Substitutions in a minibinder against a BolA family transcriptional regulator

The target, a BolA family transcriptional regulator from Pseudomonadota, or possibly one domain of it: MIKVSLQDRIVQGLRDIYTPLFLEVVNDSEQHRGHKGMEGRKMAVGKLETHFTITLVCDAFRNLTRIQRHRHFYDILSKILEKKTYSEIHALSLRLVSPEEFERNL

The starting minibinder, 75 residues long: MTLRERMKKILEEAYEKLEKEGKDYKPNLELPEDPQKLSDEDMEIFAYITSGLASAKNREEELEIIKKSIKILEQ

The site combines a helical face of the target (Arg66, Ile67, His70, Arg71, Tyr74) with strands carrying His51 to Thr53 and Ala91 to Arg95, and the nearby Asp28, Gln31 and His32. A long binder loop runs from the target's His32 past His90 to Arg71, and the binder's second helix reaches from the helical face to Arg95. All structures and outcomes here are computed, not measured in an assay. Each mutant is made from the best design so far, the incumbent, and compared with it.

1. Is the Ser39Lys mutant a weaker or stronger partner for the target? Neither, by prediction, so the incumbent stays. In the binder's loop, Ser39 hydrogen-bonds through its backbone to the target's Arg71, whereas lysine only grazes that residue. The bond appears to be dispensable.

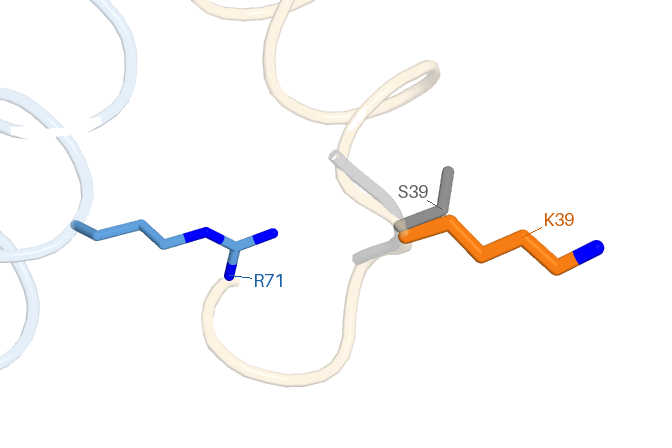
Ser39Lys beside the target's Arg71, with the old side chain gray, the new one orange and the target residue blue. Here and below, any dashes link polar atoms that lie close in one sampled model; the text follows the consensus of the predictions, so the two can differ.

2. Does Ala54Leu impair binding to the target? Yes, predicted binding is impaired, and alanine stays. On the binder's second helix, Ala54 rests against the target's Ser93, Leu94 and Arg95. Leucine also reaches the target's Thr53, but contacts elsewhere rearrange, and the binder's Ser39 and Lys57 lose hydrogen bonds. Leucine's shape may fit awkwardly against the strands.

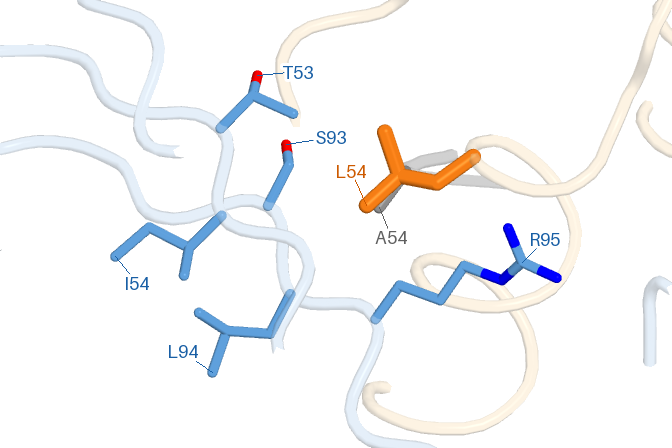
Ala54Leu with the target's Thr53, Ser93, Leu94 and Arg95.

3. Does Leu31Met improve binding, or is it a liability? Neither; it is modelled as neutral and is not kept. The binder's loop residue Leu31 lies against the target's Tyr74 and Leu92 and shares a backbone hydrogen bond with His90. Methionine preserves all this and extends to the target's Tyr86 and Ile89, so either hydrophobic side chain seems adequate for this patch.

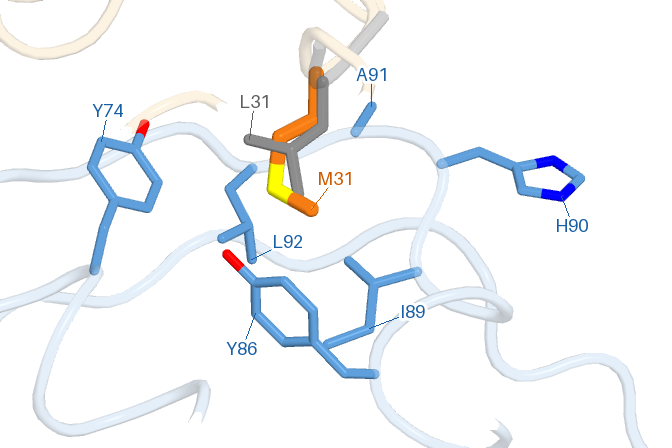
Leu31Met among the target's Tyr74, Tyr86, Ile89, His90 and Leu92.

4. Is the Tyr48Asp mutant a weaker or stronger partner? Weaker, the prediction suggests, so tyrosine remains. Tyr48, on the binder's second helix, leans on the target's Arg66. Aspartate makes a salt bridge there instead, while the binder's Lys57 loses its hydrogen bond to the target's Asn105. The charge pair probably does not repay the loss of a large packing surface.

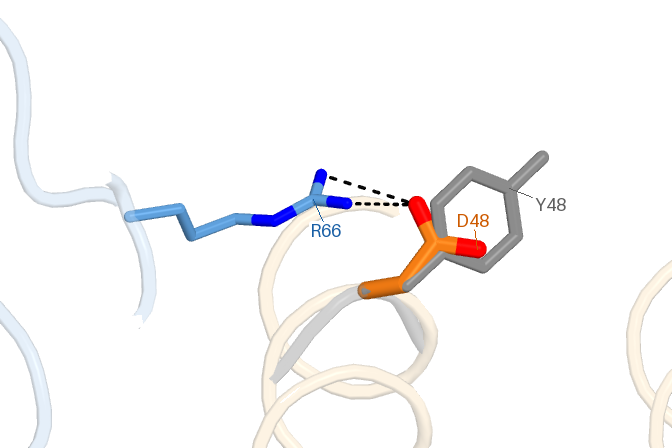
Tyr48Asp next to the target's Arg66.

5. Does Glu44Met impair binding? Yes, computed binding suffers, and the mutant is dropped. This second-helix position trades a salt bridge with the target's Arg66 for nonpolar contact with Ile67. The binder also shifts, and its loop gains some packing but loses hydrogen bonds to the target's His51, His90 and Arg71. That displacement may matter more than the salt bridge itself.

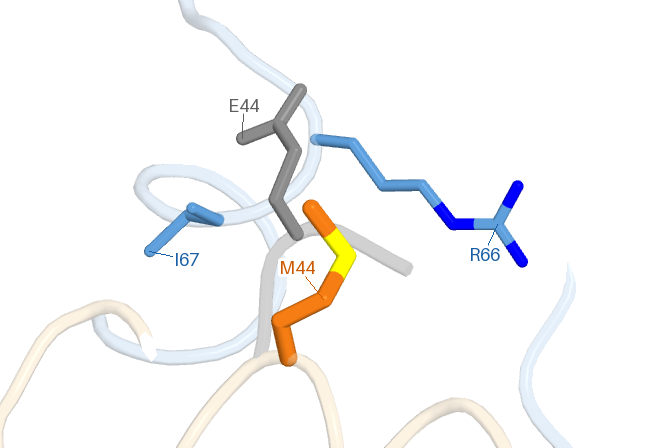
Glu44Met with the target's Arg66 and Ile67.

6. Does Thr50Lys+Lys57Ala improve binding, or is it a liability? It's a severe predicted liability, and neither substitution is kept. In the incumbent, helical Thr50 lightly touches the target's His70 and Leu92 to Leu94, and loop residue Lys57 hydrogen-bonds to the target's Asn105. The mutant cannot be placed reliably on the target. A long, charged side chain at position 50 may be hard to accommodate, but the two effects cannot be separated.

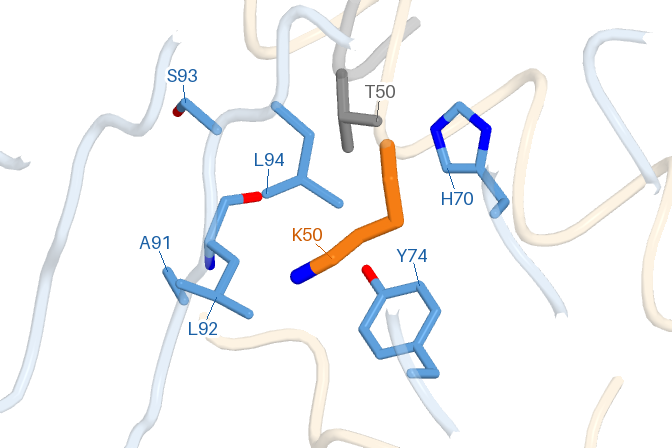
Thr50Lys near the target's His70, Leu92, Ser93 and Leu94.

7. Is the Lys26Glu+Asp40Ala mutant a weaker or stronger partner? Far weaker, as modelled, and it is discarded. The backbone of the binder's loop residue Lys26 bonds to the target's His32, while Asp40, on the second helix, touches the target's Ile67 and forms a salt bridge with Arg71. No dependable bound arrangement emerges for the mutant. Removing the salt bridge is a plausible cause, though the charge reversal at position 26 could contribute.

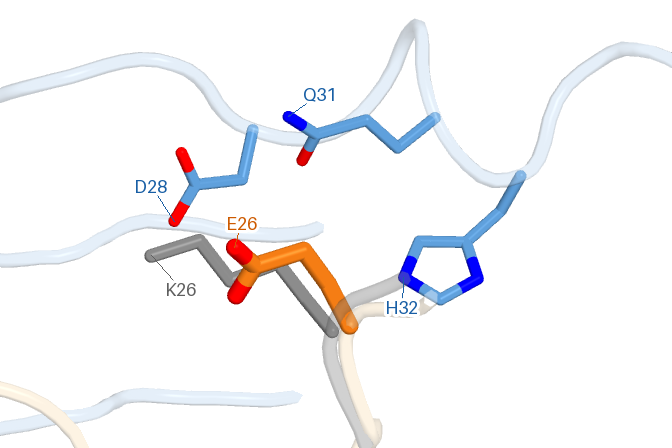
Lys26Glu, overlaid on the incumbent's pose, with the target's Asp28, Gln31 and His32.

8. Does Ala54Ile impair binding? No; predicted binding is left about the same, and alanine stays. Like leucine, isoleucine adds the target's Thr53 to the contacts with Ser93, Leu94 and Arg95, and it costs hydrogen bonds elsewhere, here from the binder's Asn28, Ser39 and Lys57. The contacts do not explain why it fares better than leucine.

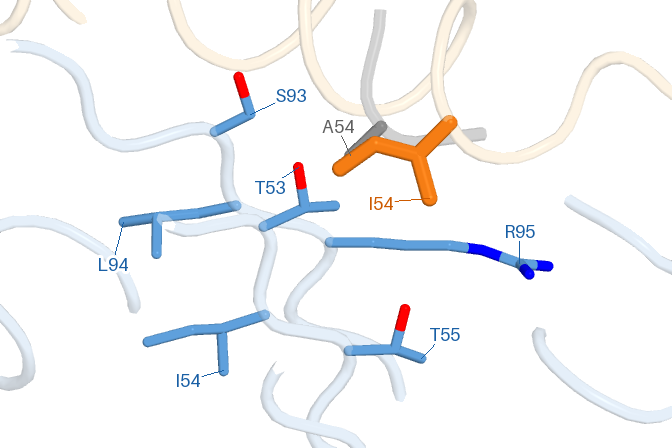
Ala54Ile against the target's Thr53, Ser93, Leu94 and Arg95.

9. Does Gln36Asn+Thr50Val improve binding, or is it a liability? It improves computed binding, and both substitutions enter the incumbent. In the binder's loop, Asn36 keeps glutamine's hydrogen bonds with the target's Arg71 and also nestles against it. On the second helix, Val50 forms a backbone-to-backbone hydrogen bond with the target's Leu94, which threonine only brushes. The binder's Glu44 and Tyr48 meanwhile let go of the target's Arg66. Swapping a hydroxyl for a methyl may let the helix settle closer, but neither substitution can be credited alone.

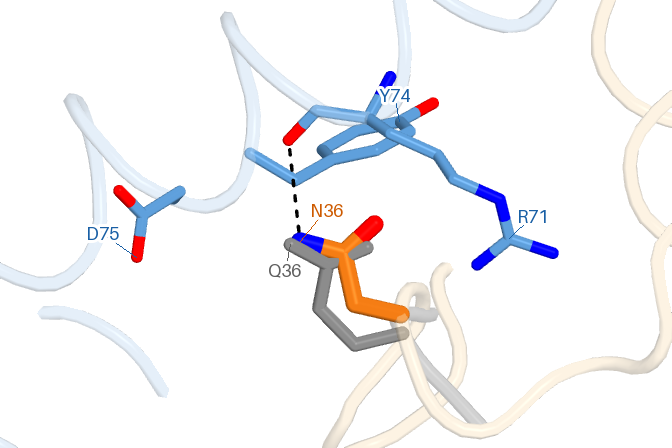
Gln36Asn with the target's Arg71, Tyr74 and Asp75.

10. Is the Glu30Thr+Ser55Thr mutant a weaker or stronger partner? Weaker, by prediction, so the pair is set aside. Before and after, the binder's loop position 30 only skims the target's His90, and helical position 55 only skims Arg95. The binder's Glu44 even regains its salt bridge, which leaves the decline unexplained.

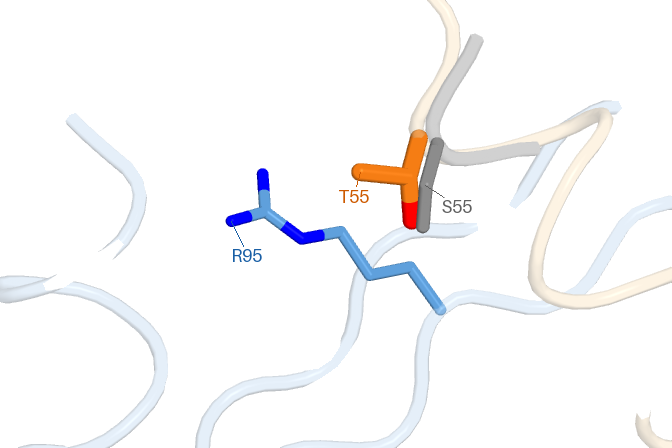
Ser55Thr beside the target's Arg95.

11. Does Pro27Ala impair binding? No, it improves predicted binding and is carried forward. Proline in this binder loop makes no lasting contact, and alanine hardly reaches the target's Ser93. The gains are next door: the binder's Tyr25 now packs against and hydrogen-bonds to the target's His32, and the Lys26 backbone bonds to the target's Gln31, although the binder's Ser39 loses its bond. Removing proline's rigid ring probably frees the loop to fit better.

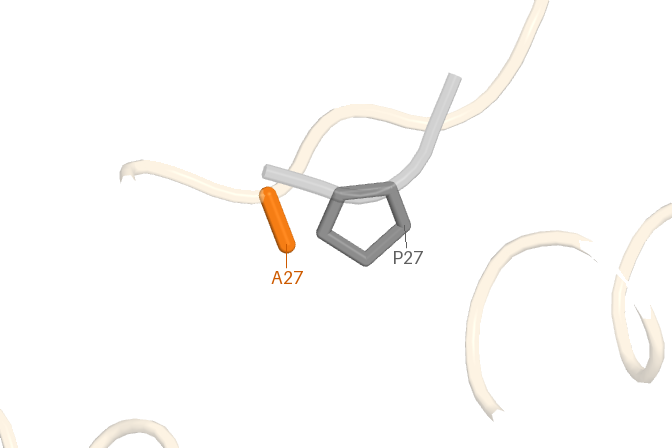
Pro27Ala in the binder, with no target residue near enough to be drawn.

12. Does Ala54Trp improve binding, or is it a liability? It's a major liability in the prediction, and alanine is retained. Alanine's methyl group sits against the target's Ser93, Leu94 and Arg95; with tryptophan, the binder's placement becomes uncertain. The bulky indole probably exceeds the room between helix and strand.

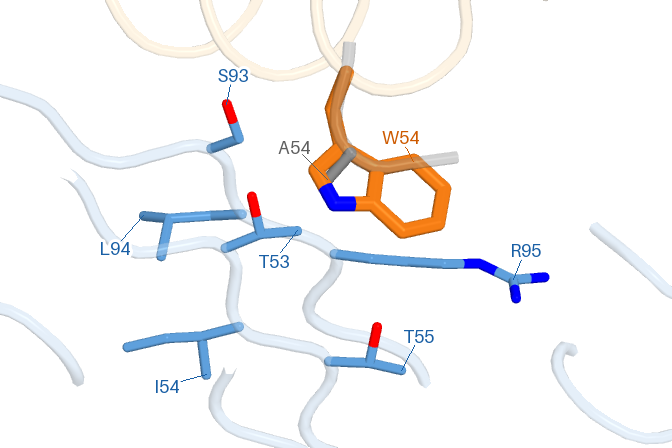
Ala54Trp with the target's Thr53 to Thr55 and Ser93 to Arg95.

13. Is the Asn28Phe mutant a weaker or stronger partner? Stronger, as computed, and it becomes the incumbent. By this stage the binder's loop residue Asn28 hydrogen-bonds to the target's Asp28, His32 and Ser93 and touches His51 and Ala91. Phenylalanine gives up those bonds but packs against all the same residues, plus the target's Phe52. A broad aromatic ring seems to suit this histidine-lined hollow better than a small amide.

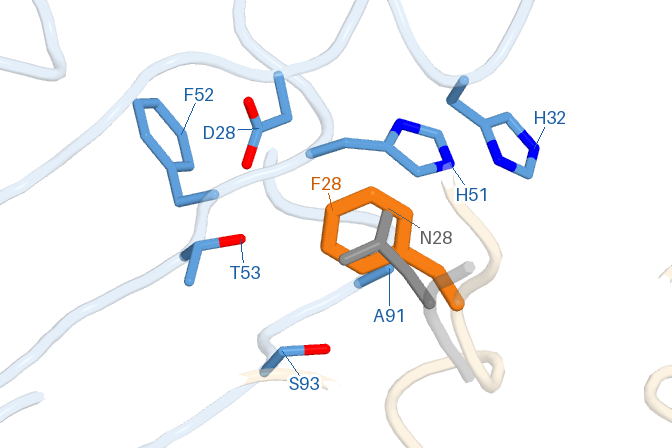
Asn28Phe among the target's Asp28, His32, His51, Phe52, Ala91 and Ser93.

14. Does Val50Met impair binding? Yes, modelled binding is badly impaired, so valine stays. Methionine spreads over the target's Leu92, Ser93 and Leu94, but the hydrogen bonds from binder positions 50 and 51 to the Leu94 backbone disappear. The longer side chain probably props the helix away from the strand's edge.

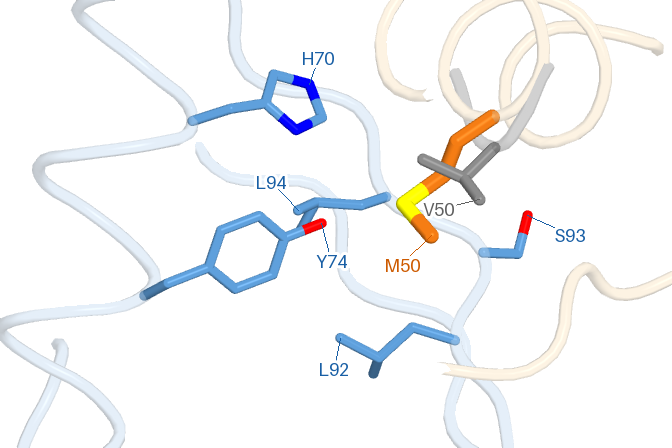
Val50Met near the target's His70, Tyr74 and Leu92 to Leu94.

15. Does Ala27Glu improve binding, or is it a liability? It's a large predicted liability and is not kept. Where alanine scarcely meets the target, glutamate lies against its His32, and the binder's neighbouring Phe28 loses contact with the target's Asp28, His51 and Phe52. The larger, charged side chain may pull the loop aside and partly unseat the ring.

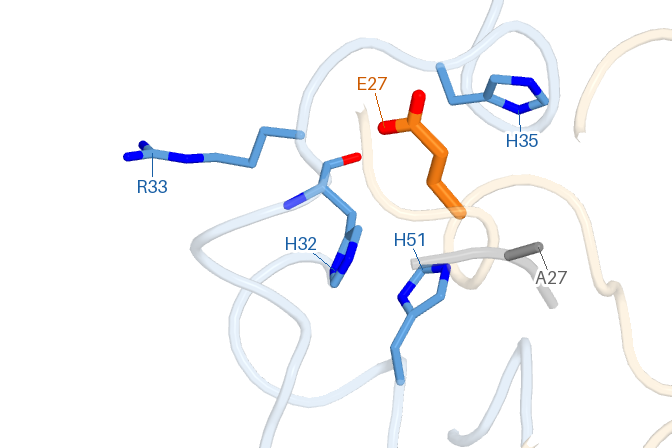
Ala27Glu, with the earlier binder overlaid on the new pose, near the target's His32, Arg33, His35 and His51.

16. Is the Tyr48Met mutant a weaker or stronger partner? Apparently neither, in the prediction, and tyrosine stays. The incumbent's Tyr48 is back against the target's Arg66, and methionine makes the same contact. Taken with the aspartate result, this suggests that a sizeable uncharged side chain serves here, aromatic or not.

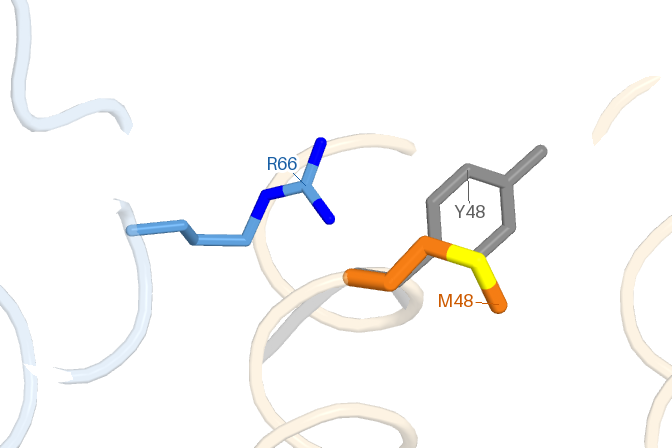
Tyr48Met beside the target's Arg66.

17. Does Phe28Pro impair binding? Yes, computed binding falls sharply, and phenylalanine remains. Proline still touches the target's His32 and His51 but no longer reaches Asp28, Phe52, Ala91 or Ser93. It probably leaves much of the hollow empty, and may also constrain the binder's loop.

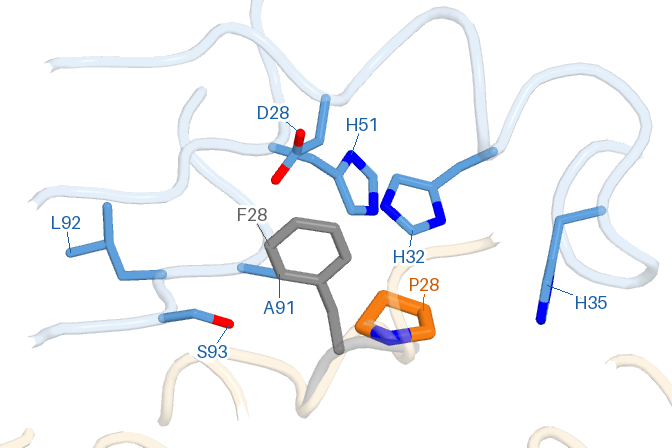
Phe28Pro with the target's Asp28, His32, His51, Ala91 and Ser93.

18. Does Lys26Tyr+Leu29Val improve binding, or is it a liability? Neither; the pair is predicted to be neutral and is not adopted. In the binder's loop, Tyr26 keeps the backbone bond to the target's His32 and leans on Gln31 instead of Asp28, while position 29 stays at the fringe, near the target's His90 and Ala91. New contacts from the binder's Tyr25 and Phe46 may offset some lost by Phe28.

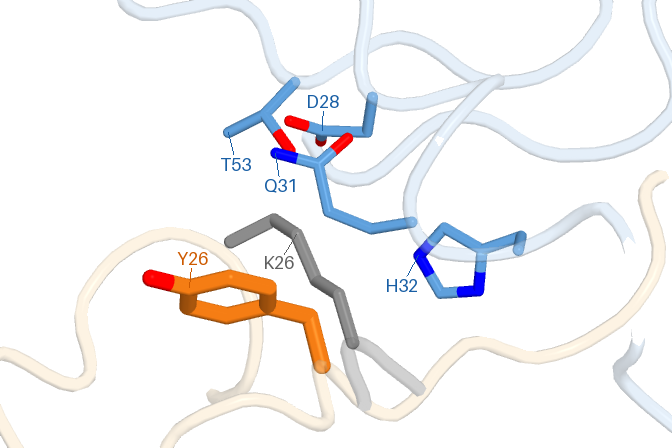
Lys26Tyr with the target's Asp28, Gln31, His32 and Thr53.

19. Is the Asp40Leu mutant a weaker or stronger partner? Much weaker, by prediction, so aspartate stays. The binder's Asp40 touches the target's Ile67 and pairs with Arg71, while the mutant yields no trustworthy complex. Leucine could offer nonpolar contact but cannot form a salt bridge, so the charge probably matters, which also fits the Lys26Glu+Asp40Ala result.

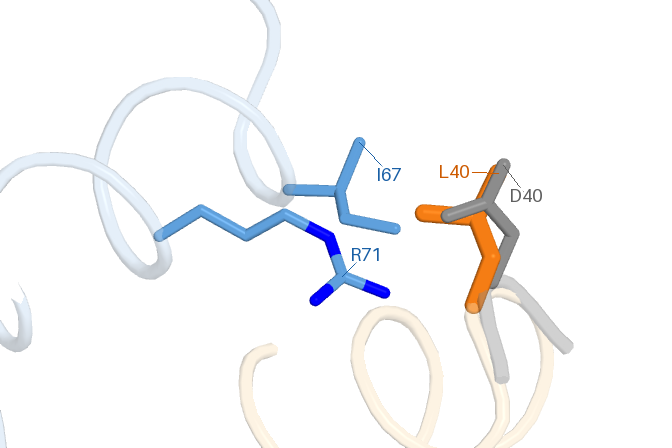
Asp40Leu, overlaid on the incumbent's pose, with the target's Ile67 and Arg71.

The best design overall is mutant 13, which carries Pro27Ala+Asn28Phe+Gln36Asn+Thr50Val. It is predicted to bind far better than the starting design, and its interface is modelled with confidence.

Its sequence: MTLRERMKKILEEAYEKLEKEGKDYKAFLELPEDPNKLSDEDMEIFAYIVSGLASAKNREEELEIIKKSIKILEQ

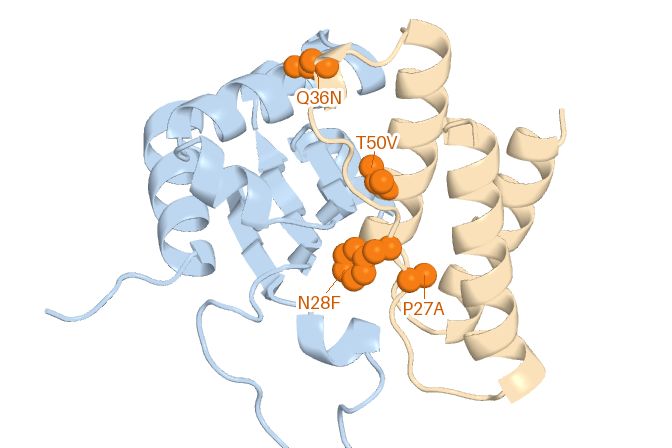
The whole final complex, with the target pale blue, the binder pale orange and the side chains that differ from the start as orange spheres.

What does this target want from a binder? Along the binder's loop, the predictions favor phenylalanine at position 28, against the target's His32, His51 and Phe52, with a small alanine before it at 27. Leucine or methionine at binder position 31 covers the target's Tyr74 and Leu92. The target's Arg71 is held by hydrogen bonds from the loop and a salt bridge from the binder's Asp40.

On the second helix, they favor keeping aspartate at 40 and glutamate at 44, with tyrosine or methionine at 48 facing the target's Arg66. Compact residues suit the approach to the target's Leu94: alanine at 54, where isoleucine is also tolerated, and valine at 50, whose gain is seen only together with Asn36.

They disfavor proline at 27 or 28, glutamate at 27, leucine at 40, methionine at 44 or 50, aspartate at 48, and leucine or tryptophan at 54. Extra contact alone is a poor guide, since several larger side chains touch more of the target while disturbing hydrogen bonds or packing elsewhere.